# Editing a minibinder against a CheY-like chemotaxis protein

The target is a CheY-like chemotaxis protein from *Thermonema*.

Target sequence: MSLKNVLIIDDSKLDAILAKKILEKHQFADNVLLFERAMDALDYLKAFDLGRLNDFPQVIFLDVLMPEMNAQSFLENFLKLPASLRKDVTFVIMSSAIQTEIDENAFANYPHKIFFISKPISEDVLQKVHILYRA

Starting binder: MSAAEREELLEMALEQFIRQIRAVSSSPEVERAIEEIARVYARGNIEGLKRLVRENIREAPPRERRVYEIFLFRLELLE

Backbone model:
Amino acid sequence: MSLKNVLIIDDSKLDAILAKKILEKHQFADNVLLFERAMDALDYLKAFDLGRLNDFPQVIFLDVLMPEMNAQSFLENFLKLPASLRKDVTFVIMSSAIQTEIDENAFANYPHKIFFISKPISEDVLQKVHILYRA
Amino acid sequence: MSAAEREELLEMALEQFIRQIRAVSSSPEVERAIEEIARVYARGNIEGLKRLVRENIREAPPRERRVYEIFLFRLELLE
């Protein structure tokens, strides 16, 4: 039932911690790593090789608007990683609860499953993502 | 999580609430609600704060109500 490794990337300390608490409440993953800076998350992912493939994150929760590197820029850099490492990763792109419109078409041509939600993370999206990782 | 870290996160939640509610409403009623919420928060009465937010949820129009609901949810998660 529980996934192994997931990341939360959100420049808001409050929102990152709340997202982790929600994932823990629903026992979504064994390990939840938080990154307040998108570049730190990319550096972490770049350190993987095929000997660590089983530890590569399965789901990345990604805030749409971040200083220095927004979600689209993060994805562009993520795609520079080897396909053998990243091919089964699912993205959940998160917007502000109150006002952010996401242009979903800007993400239409990426070779990954992408969900778009407004914060806070709902049980509904967690169930939909989890189904993708059931055999 | 330490008590100091929780209090820091609660302050951030209040600041974000004020920013968010002002983004969806400029009414005098909202400004009065902000003042009441800030006063109750300053007294450290988190249960009273949650009750006050619930009262505002019952009376608020839909866009404001969503902001209050998110704030209440955050308060409950930070317990």
């Amino acid at each position: 039932m529980s996934l192994k490794n997931v990341l939360i990337i959100d420049d808001s300390k409050l929102d990152a911690i709340l997202a982790k608490k929600i994932l823990e409440k629903h026992q979504f993953a064994d390990n939840v790593l938080l990154f307040e800076r998108a570049m730190d998350a990319l550096d972490y992912l770049k350190a993987f090789d095929l000997g660590r493939l089983n530890d590569f994150p399965q789901v990345i929760f990604l805030d749409v608007l971040m200083p220095e590197m927004n979600a689209q820029s993060f994805l562009e850099n993520f795609l520079k990683l080897p396909a053998s490492l990243r091919k089964d990763v699912t993205f959940v792109i998160m917007s502000s609860a109150i006002q952010t419109e996401i242009d979903e078409n800007a993400f239409a041509n990426y070779p990954h499953k992408i969900f778009f939600i407004s914060k806070p993370i709902s049980e509904d999206v967690l169930q939909k993502v989890h189904i993708l990782y059931r055999a | 999580m330490s008590a100091a870290e929780r209090e820091e996160l609660l302050e951030m939640a209040l600041e974000q609430f004020i920013r968010q509610i002002r983004a969806v409403s400029s009414s005098p009623e909202v400004e009065r609600a902000i003042e009441e919420i800030a006063r109750v928060y300053a007294r450290g009465n988190i249960e009273g704060l949650k009750r006050l937010v619930r009262e505002n949820i019952r009376e608020a129009p839909p866009r404001e109500r969503r902001v209050y609901e998110i704030f209440l949810f955050r308060l409950e998660l930070l317990e």

Every structure and outcome here comes from computational prediction, not from laboratory measurement.

## 1. Met12→Ser and Gln16→Arg

Met12→Ser with Gln16→Arg likely makes the binder much looser than its parent, the starting design, which is kept. In the parent's first helix, Met12 rests against target Leu14, while Gln16 only grazes target Leu14 and Asp15. The mutant cannot be placed reliably on the target. Small, polar serine may leave the leucine uncovered, though the two edits are not separated here.

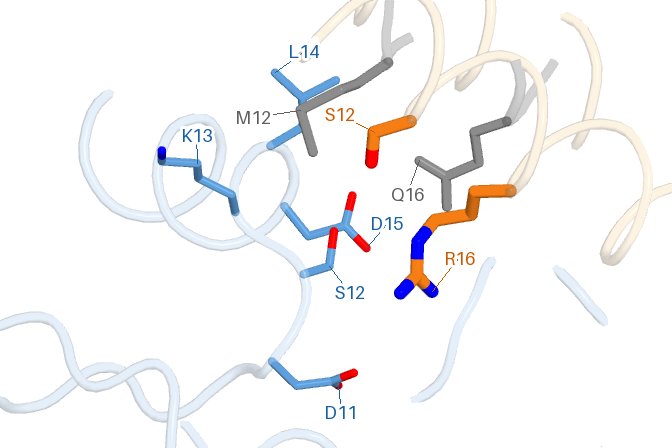
Met12→Ser and Gln16→Arg near target Ser12, Leu14 and Asp15, with old side chains gray, new ones orange and target residues blue. Only one of the repeated predictions is pictured each time, with dashes for its possible hydrogen bonds; the discussion ignores those that don't recur across predictions.

## 2. Leu9→Asp and Phe73→Ser

Against the target, the Leu9→Asp, Phe73→Ser form is predicted to perform far worse than the parent. Binder Leu9 covers target Leu14 and Ile17, and binder Phe73, in helix 4, lies against target Ile22 and Pro120. No dependable binding arrangement emerges for the mutant, plausibly because both helices lose a hydrophobic anchor at once.

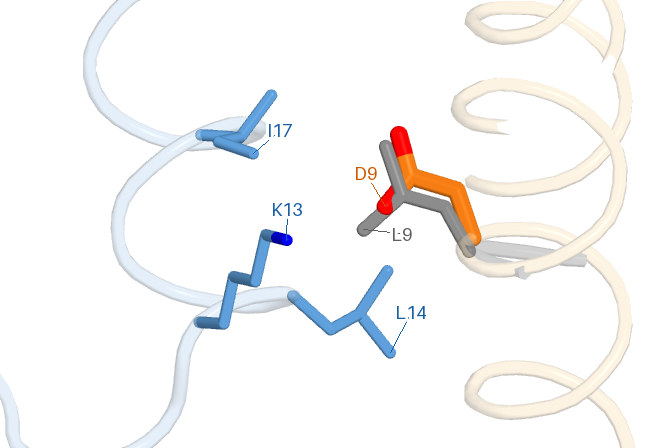
Leu9→Asp near target Lys13, Leu14 and Ile17, with the mutant laid onto the parent's pose.

## 3. Glu5→Leu and Gln20→Asn

Versus the parent, the mutant with Glu5→Leu and Gln20→Asn is expected to bind better, and it becomes the new parent. Binder position 5 skims target Lys13 and Ile17 before and after. The shorter Asn20 keeps glutamine's contact with target Ile98, although binder Val67 loses its own. Leucine may suit the nonpolar Ile17 better than glutamate does, but the contacts do not explain the gain.

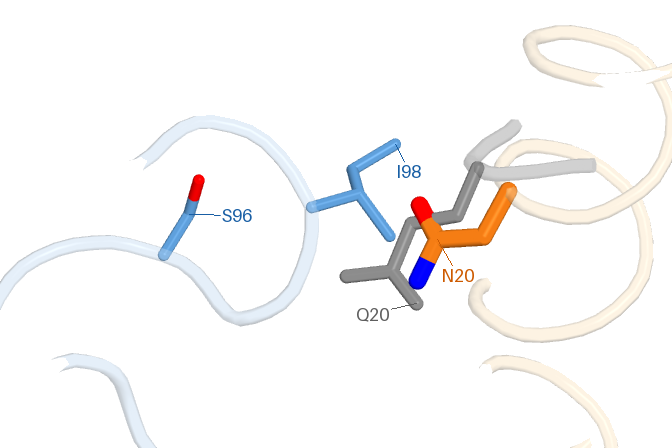
Gln20→Asn beside target Ser96 and Ile98.

## 4. Gln16→Arg and Ala23→Ile

Gln16→Arg with Ala23→Ile likely yields a tighter binder than the parent, and both edits are carried forward. Where glutamine hardly reached the target, Arg16 forms a hydrogen bond to target Ser12 and a salt bridge with target Asp15. Ile23, like alanine, only brushes target Ile98, and binder Ile70 leaves target Ala97. The new polar contacts are the likelier source of the gain. Since arginine is accommodated here, suspicion in mutant 1 falls on Met12→Ser.

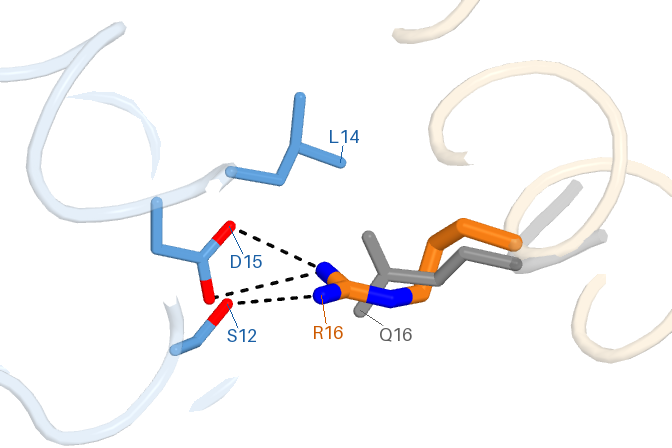
Gln16→Arg beside target Ser12, Leu14 and Asp15.

## 5. Arg74→Phe and Leu77→Lys

The Arg74→Phe, Leu77→Lys form performs far worse than the parent in the prediction. Phe74 keeps arginine's contact with target Leu18 and adds Leu14, but gives up a salt bridge to target Asp15. Leu77 had spanned target Leu18, Lys21 and Ile22; lysine retains only Leu18 and brings its positive charge near target Lys25. Binder Leu78 also loses Leu18. Repulsion, thinner packing and the missing bridge could all contribute.

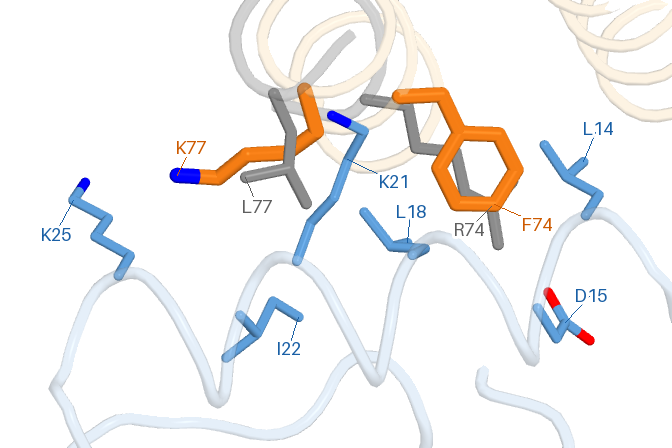
Arg74→Phe and Leu77→Lys with target Asp15, Leu18, Ile22 and Lys25.

## 6. Leu9→Phe and Ala13→Glu

Compared with the parent, the Leu9→Phe, Ala13→Glu mutant is computed to bind far worse. Binder Leu9 fits against target Leu14 and Ile17, with binder Ala13 at the edge of the same leucine. The mutant's position on the target is uncertain. A rigid ring may crowd this nonpolar patch, or a carboxylate may be costly to bury beside it.

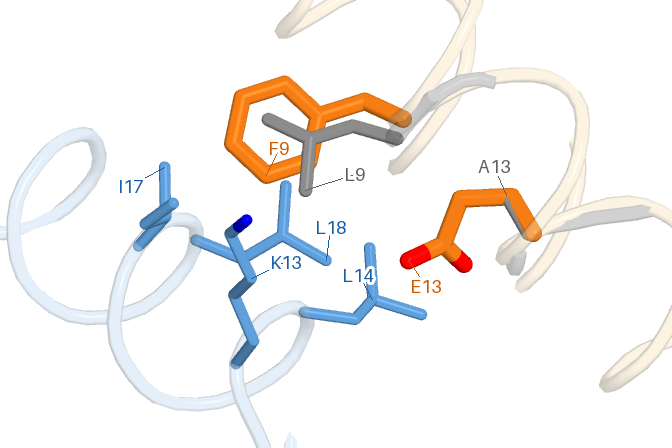
Leu9→Phe and Ala13→Glu near target Leu14, Ile17 and Leu18, with the mutant laid onto the parent's pose.

## 7. Arg16→Tyr and Asn20→Phe

Arg16→Tyr with Asn20→Phe is predicted to make the binder much looser than the parent. Tyr16 still hydrogen-bonds to target Ser12 and leans on target Leu14, but cannot replace the salt bridge to Asp15. Phe20 touches target Gln99 as well as Ile98, while binder Met1 and Leu77 lose target Lys21. The added aromatic packing apparently fails to repay these losses.

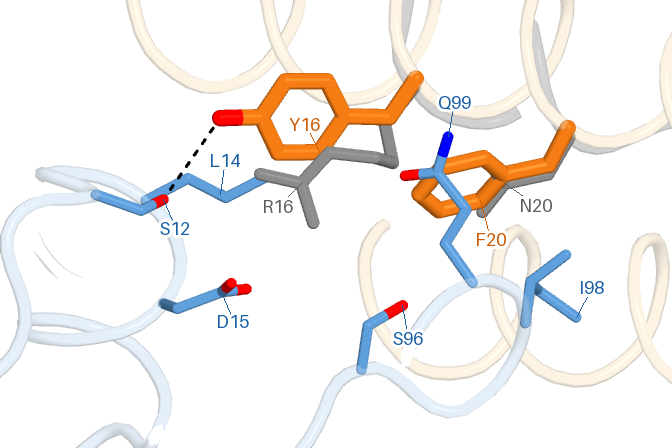
Arg16→Tyr and Asn20→Phe with target Ser12, Leu14, Asp15, Ile98 and Gln99.

## 8. Phe73→Tyr and Leu77→Phe

Against the target, the Phe73→Tyr, Leu77→Phe form is expected to fare far worse than the parent. Both positions keep their partners; Tyr73 adds a hydrogen bond to the backbone of target Ile121, and Phe77 extends to target Lys25. These contacts leave the decline unexplained, and show that touching more of the target need not mean fitting it better.

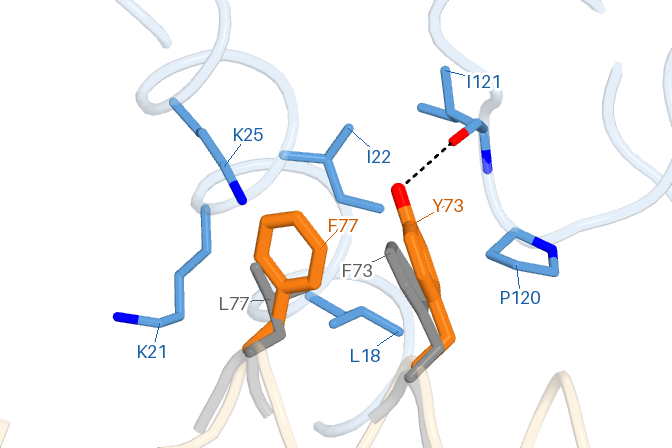
Phe73→Tyr and Leu77→Phe with target Ile22, Lys25, Pro120 and Ile121.

## 9. Met12→Ile and Arg16→Lys

Versus the parent, Met12→Ile with Arg16→Lys gives far weaker predicted binding. Ile12 still meets target Leu14. Lys16 settles on that leucine too, abandoning target Ser12 and Asp15, and binder Leu5 and Leu77 lose target Ile17 and Lys21, respectively. Lysine keeps the charge but may lack the reach and hydrogen-bonding geometry of arginine. The β-branched isoleucine may also fit the helix less well.

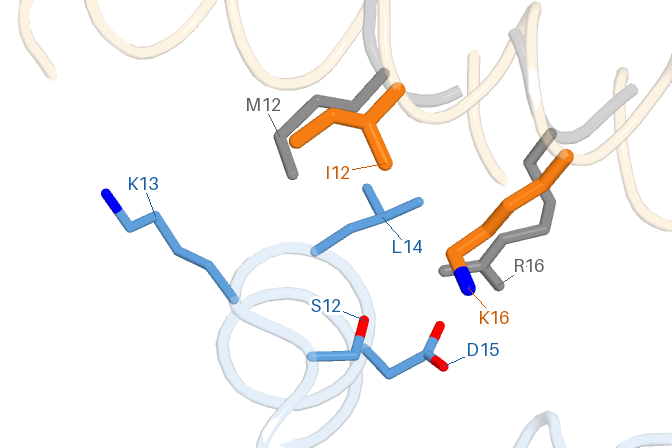
Met12→Ile and Arg16→Lys near target Ser12, Leu14 and Asp15.

## 10. Glu7→Arg and Arg16→Glu

Glu7→Arg with Arg16→Glu likely leaves the binder neither tighter nor looser, so the parent stays. Position 7 has no lasting target contact in either form. Glu16 forfeits arginine's polar contacts and puts a negative charge near target Asp15. New packing may compensate: binder Ile23, Val67 and Arg74 gain target Gln99, Ile98 and Leu14, respectively. Losing Arg16 is therefore not always costly, and may not by itself explain mutants 7 and 9.

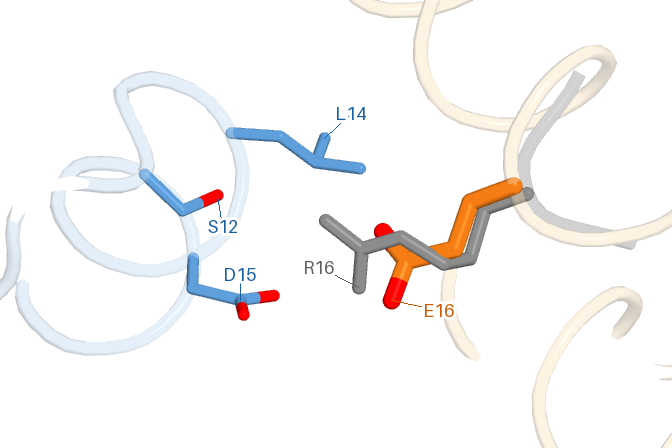
Arg16→Glu beside target Ser12, Leu14 and Asp15.

## 11. Met12→Leu and Arg74→Tyr

The Met12→Leu, Arg74→Tyr form is predicted to outperform the parent, and takes its place. Leu12 preserves the contact with target Leu14, which binder Arg16 now also touches. Tyr74 keeps target Leu18 and trades the salt bridge with target Asp15 for packing against Pro120. A ring plausibly suits these nonpolar neighbors while Arg16 still pairs with the aspartate, but neither edit can be credited alone.

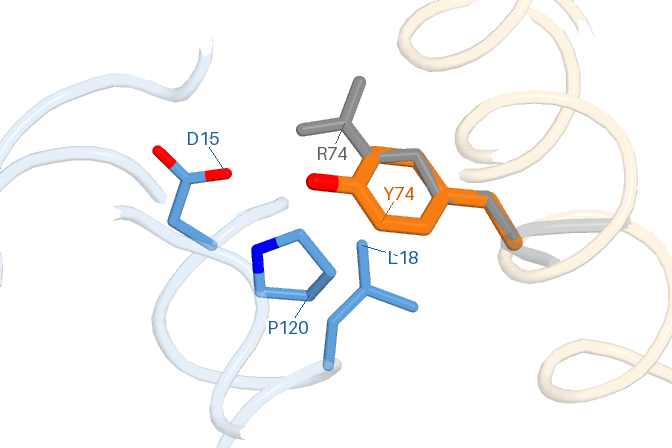
Arg74→Tyr among target Asp15, Leu18 and Pro120.

## 12. Leu12→Met and Arg16→Glu

Relative to the new parent, the Leu12→Met, Arg16→Glu mutant is modelled as binding worse. Methionine still covers target Leu14, but Glu16 loses target Ser12 and Leu14 and faces Asp15 with a like charge. Unlike mutant 10, this one has no Arg74 to pair with that aspartate, which may make glutamate harder to tolerate. The return to methionine may also cost something.

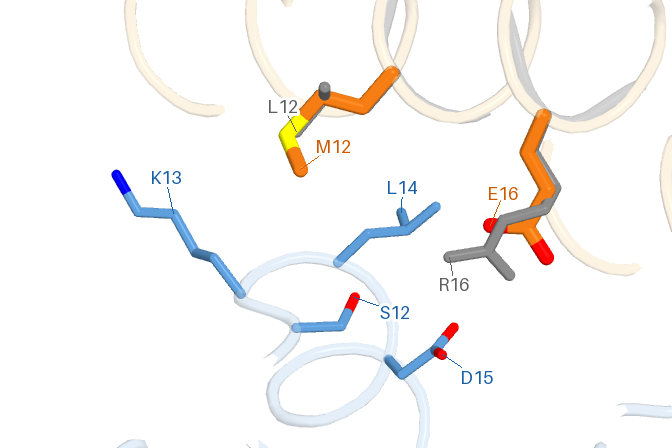
Leu12→Met and Arg16→Glu near target Ser12, Leu14 and Asp15.

## 13. Glu35→Arg and Leu77→Gln

Glu35→Arg with Leu77→Gln likely loosens binding relative to the parent. Position 35, in helix 2, makes no persistent target contact. Gln77 keeps target Leu18 and forms a backbone hydrogen bond with target Lys21, but loses leucine's packing against Lys21 and Ile22. Elsewhere, binder Tyr74 gains contacts while Arg16 and Ile23 shed some. As in mutant 5, a polar side chain seems a poor substitute at 77.

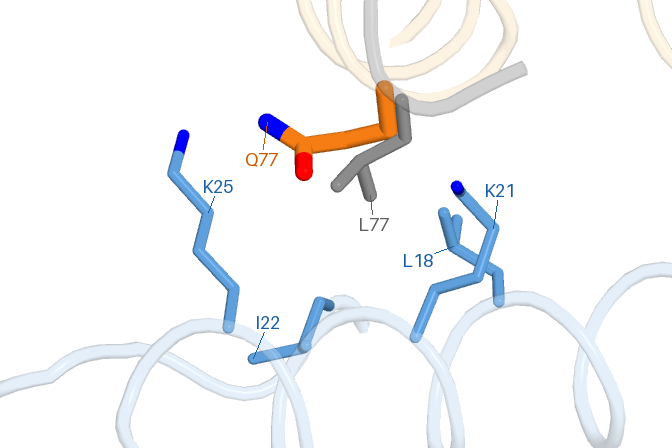
Leu77→Gln with target Leu18, Lys21, Ile22 and Lys25.

## 14. Ala3→Pro and Glu29→Ala

Against the target, the Ala3→Pro, Glu29→Ala form is computed to perform on a par with the parent, which is retained. Neither position engages the target steadily, before or after. Proline usually disrupts a helix, but is probably tolerated here because it sits at the start of helix 1, where its missing amide hydrogen matters little.

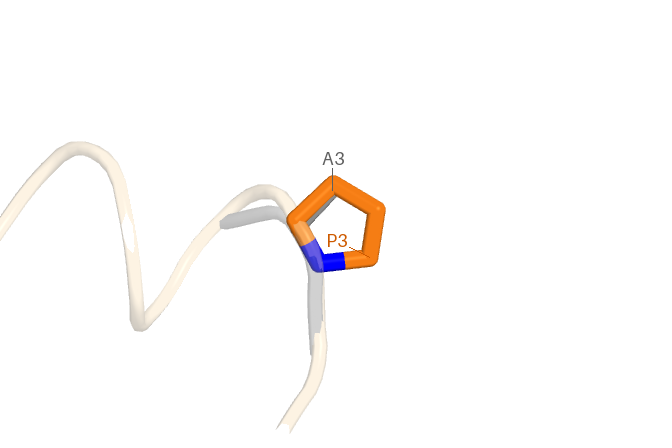
Ala3→Pro, with no target residue close enough to be drawn.

## 15. Leu9→Glu and Arg16→Leu

Versus the parent, the Leu9→Glu, Arg16→Leu mutant is expected to bind far worse. Position 9 leaves target Lys13, Leu14 and Ile17 to form a salt bridge with target Lys21. Leu16 scarcely reaches the target and cannot make arginine's polar bonds, and binder Glu8 loses its bridge to target Lys13. The pattern suggests that helix 1 shifts along the surface, gaining a charge pair at the expense of its overall fit.

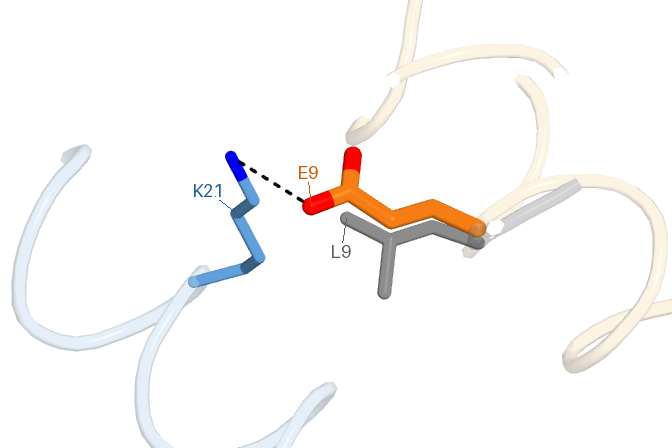
Leu9→Glu beside target Lys21, with the parent laid onto the mutant's pose.

## 16. Glu8→Tyr and Leu12→Phe

Glu8→Tyr with Leu12→Phe is predicted to give a looser binder than the parent. Tyr8 exchanges the salt bridge with target Lys13 for contact with Leu14, and Phe12 spreads from target Leu14 onto Asp15 and Leu18. Binder Leu5 and Ala13 lose their packing, and Arg16 its hydrogen bond to target Ser12. The two rings may be holding their neighbors off the surface.

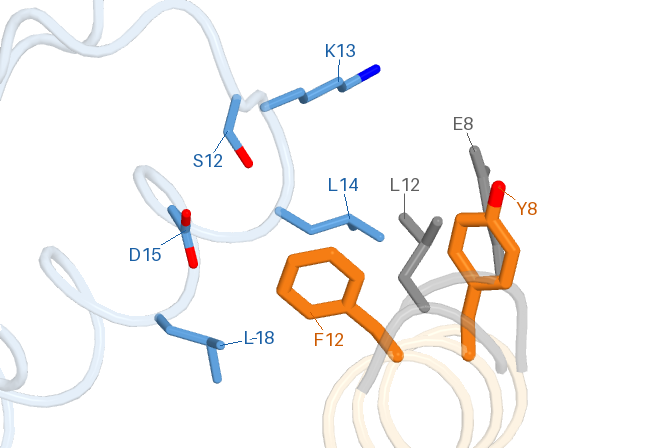
Glu8→Tyr and Leu12→Phe with target Lys13, Leu14, Asp15 and Leu18.

## 17. Ile70→Trp and Phe73→Asn

The Ile70→Trp, Phe73→Asn form is modelled as performing far worse than the parent. Trp70 lies against target Leu14 and Ala97 instead of Pro120, while Asn73 loses target Ile22 and only grazes Pro120. Binder Leu12 and Arg16 lose target Leu14, although Tyr74 gains it along with a hydrogen bond to target Asp15. Tryptophan may displace helix 1 while asparagine leaves a nonpolar patch exposed.

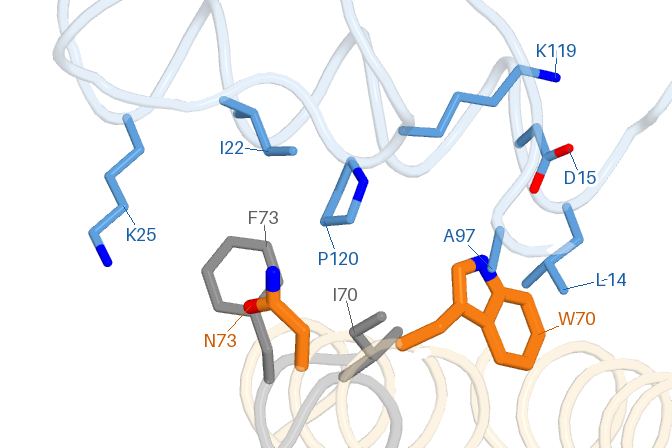
Ile70→Trp and Phe73→Asn with target Leu14, Ile22, Ala97 and Pro120.

## 18. Ile70→Val and Tyr74→Phe

Compared with the parent, the Ile70→Val, Tyr74→Phe mutant is predicted to bind far worse. Val70 still touches target Pro120. Phe74 keeps target Leu18 but swaps Pro120 for Leu14, which binder Ala13 loses. These modest changes do not fully explain so large a drop. Phe74 also appears in mutant 5, so a polar tip near target Asp15 may matter, though neither mutant isolates that edit.

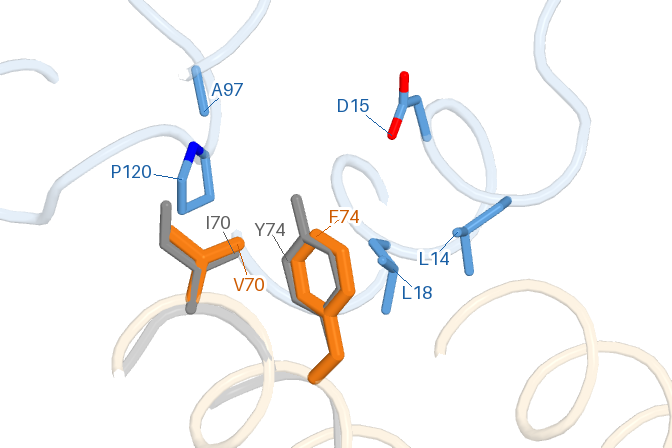
Ile70→Val and Tyr74→Phe with target Leu14, Asp15, Leu18 and Pro120.

## The final design and the target's preferences

The best design is mutant 11, predicted to bind far better than the start, with a confidently modelled interface. It carries Glu5→Leu, Met12→Leu, Gln16→Arg, Gln20→Asn, Ala23→Ile and Arg74→Tyr.

Final binder: MSAALREELLELALERFIRNIRIVSSSPEVERAIEEIARVYARGNIEGLKRLVRENIREAPPRERRVYEIFLFYLELLE

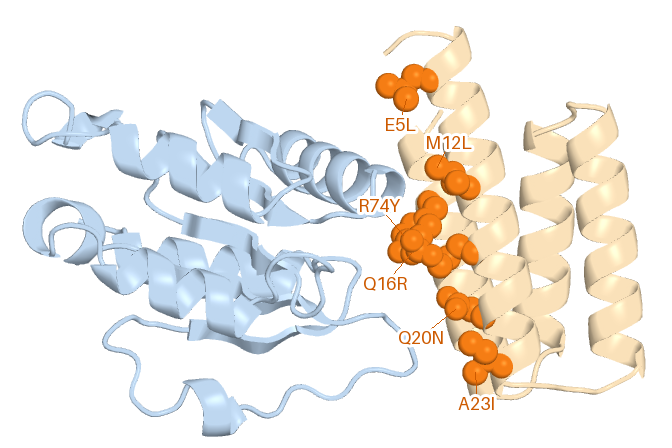
The final complex, with the target pale blue, the binder pale orange and side chains that differ from the start shown as orange spheres.

The predictions favor a closely fitted hydrophobic face formed by binder helices 1 and 4, although the paired edits make each position's preference an inference. On helix 1, Leu9, Leu12 and the small Ala13 surround target Leu14, and Leu5 joins Leu9 on target Ile17. On helix 4, Ile70, Phe73 and Tyr74 cover target Pro120, with tyrosine apparently preferred to phenylalanine at 74. Binder Leu77 spans target Leu18, Lys21 and Ile22, supported on Leu18 by binder Leu78.

Around this core, the predictions favor complementary charges: binder Glu8 against target Lys13, and binder Arg16 against target Asp15 and Ser12, especially once position 74 is no longer arginine. Binder Asn20 and Ile23 extend the contact to target Ile98.

They disfavor polar or charged replacements at binder positions 9, 12, 13, 73 and 77. They also give no support to bulk for its own sake: mutants introducing aromatic rings at 8, 9, 12, 16, 20, 70 or 77 all have weaker predicted binding, even where the ring adds contacts.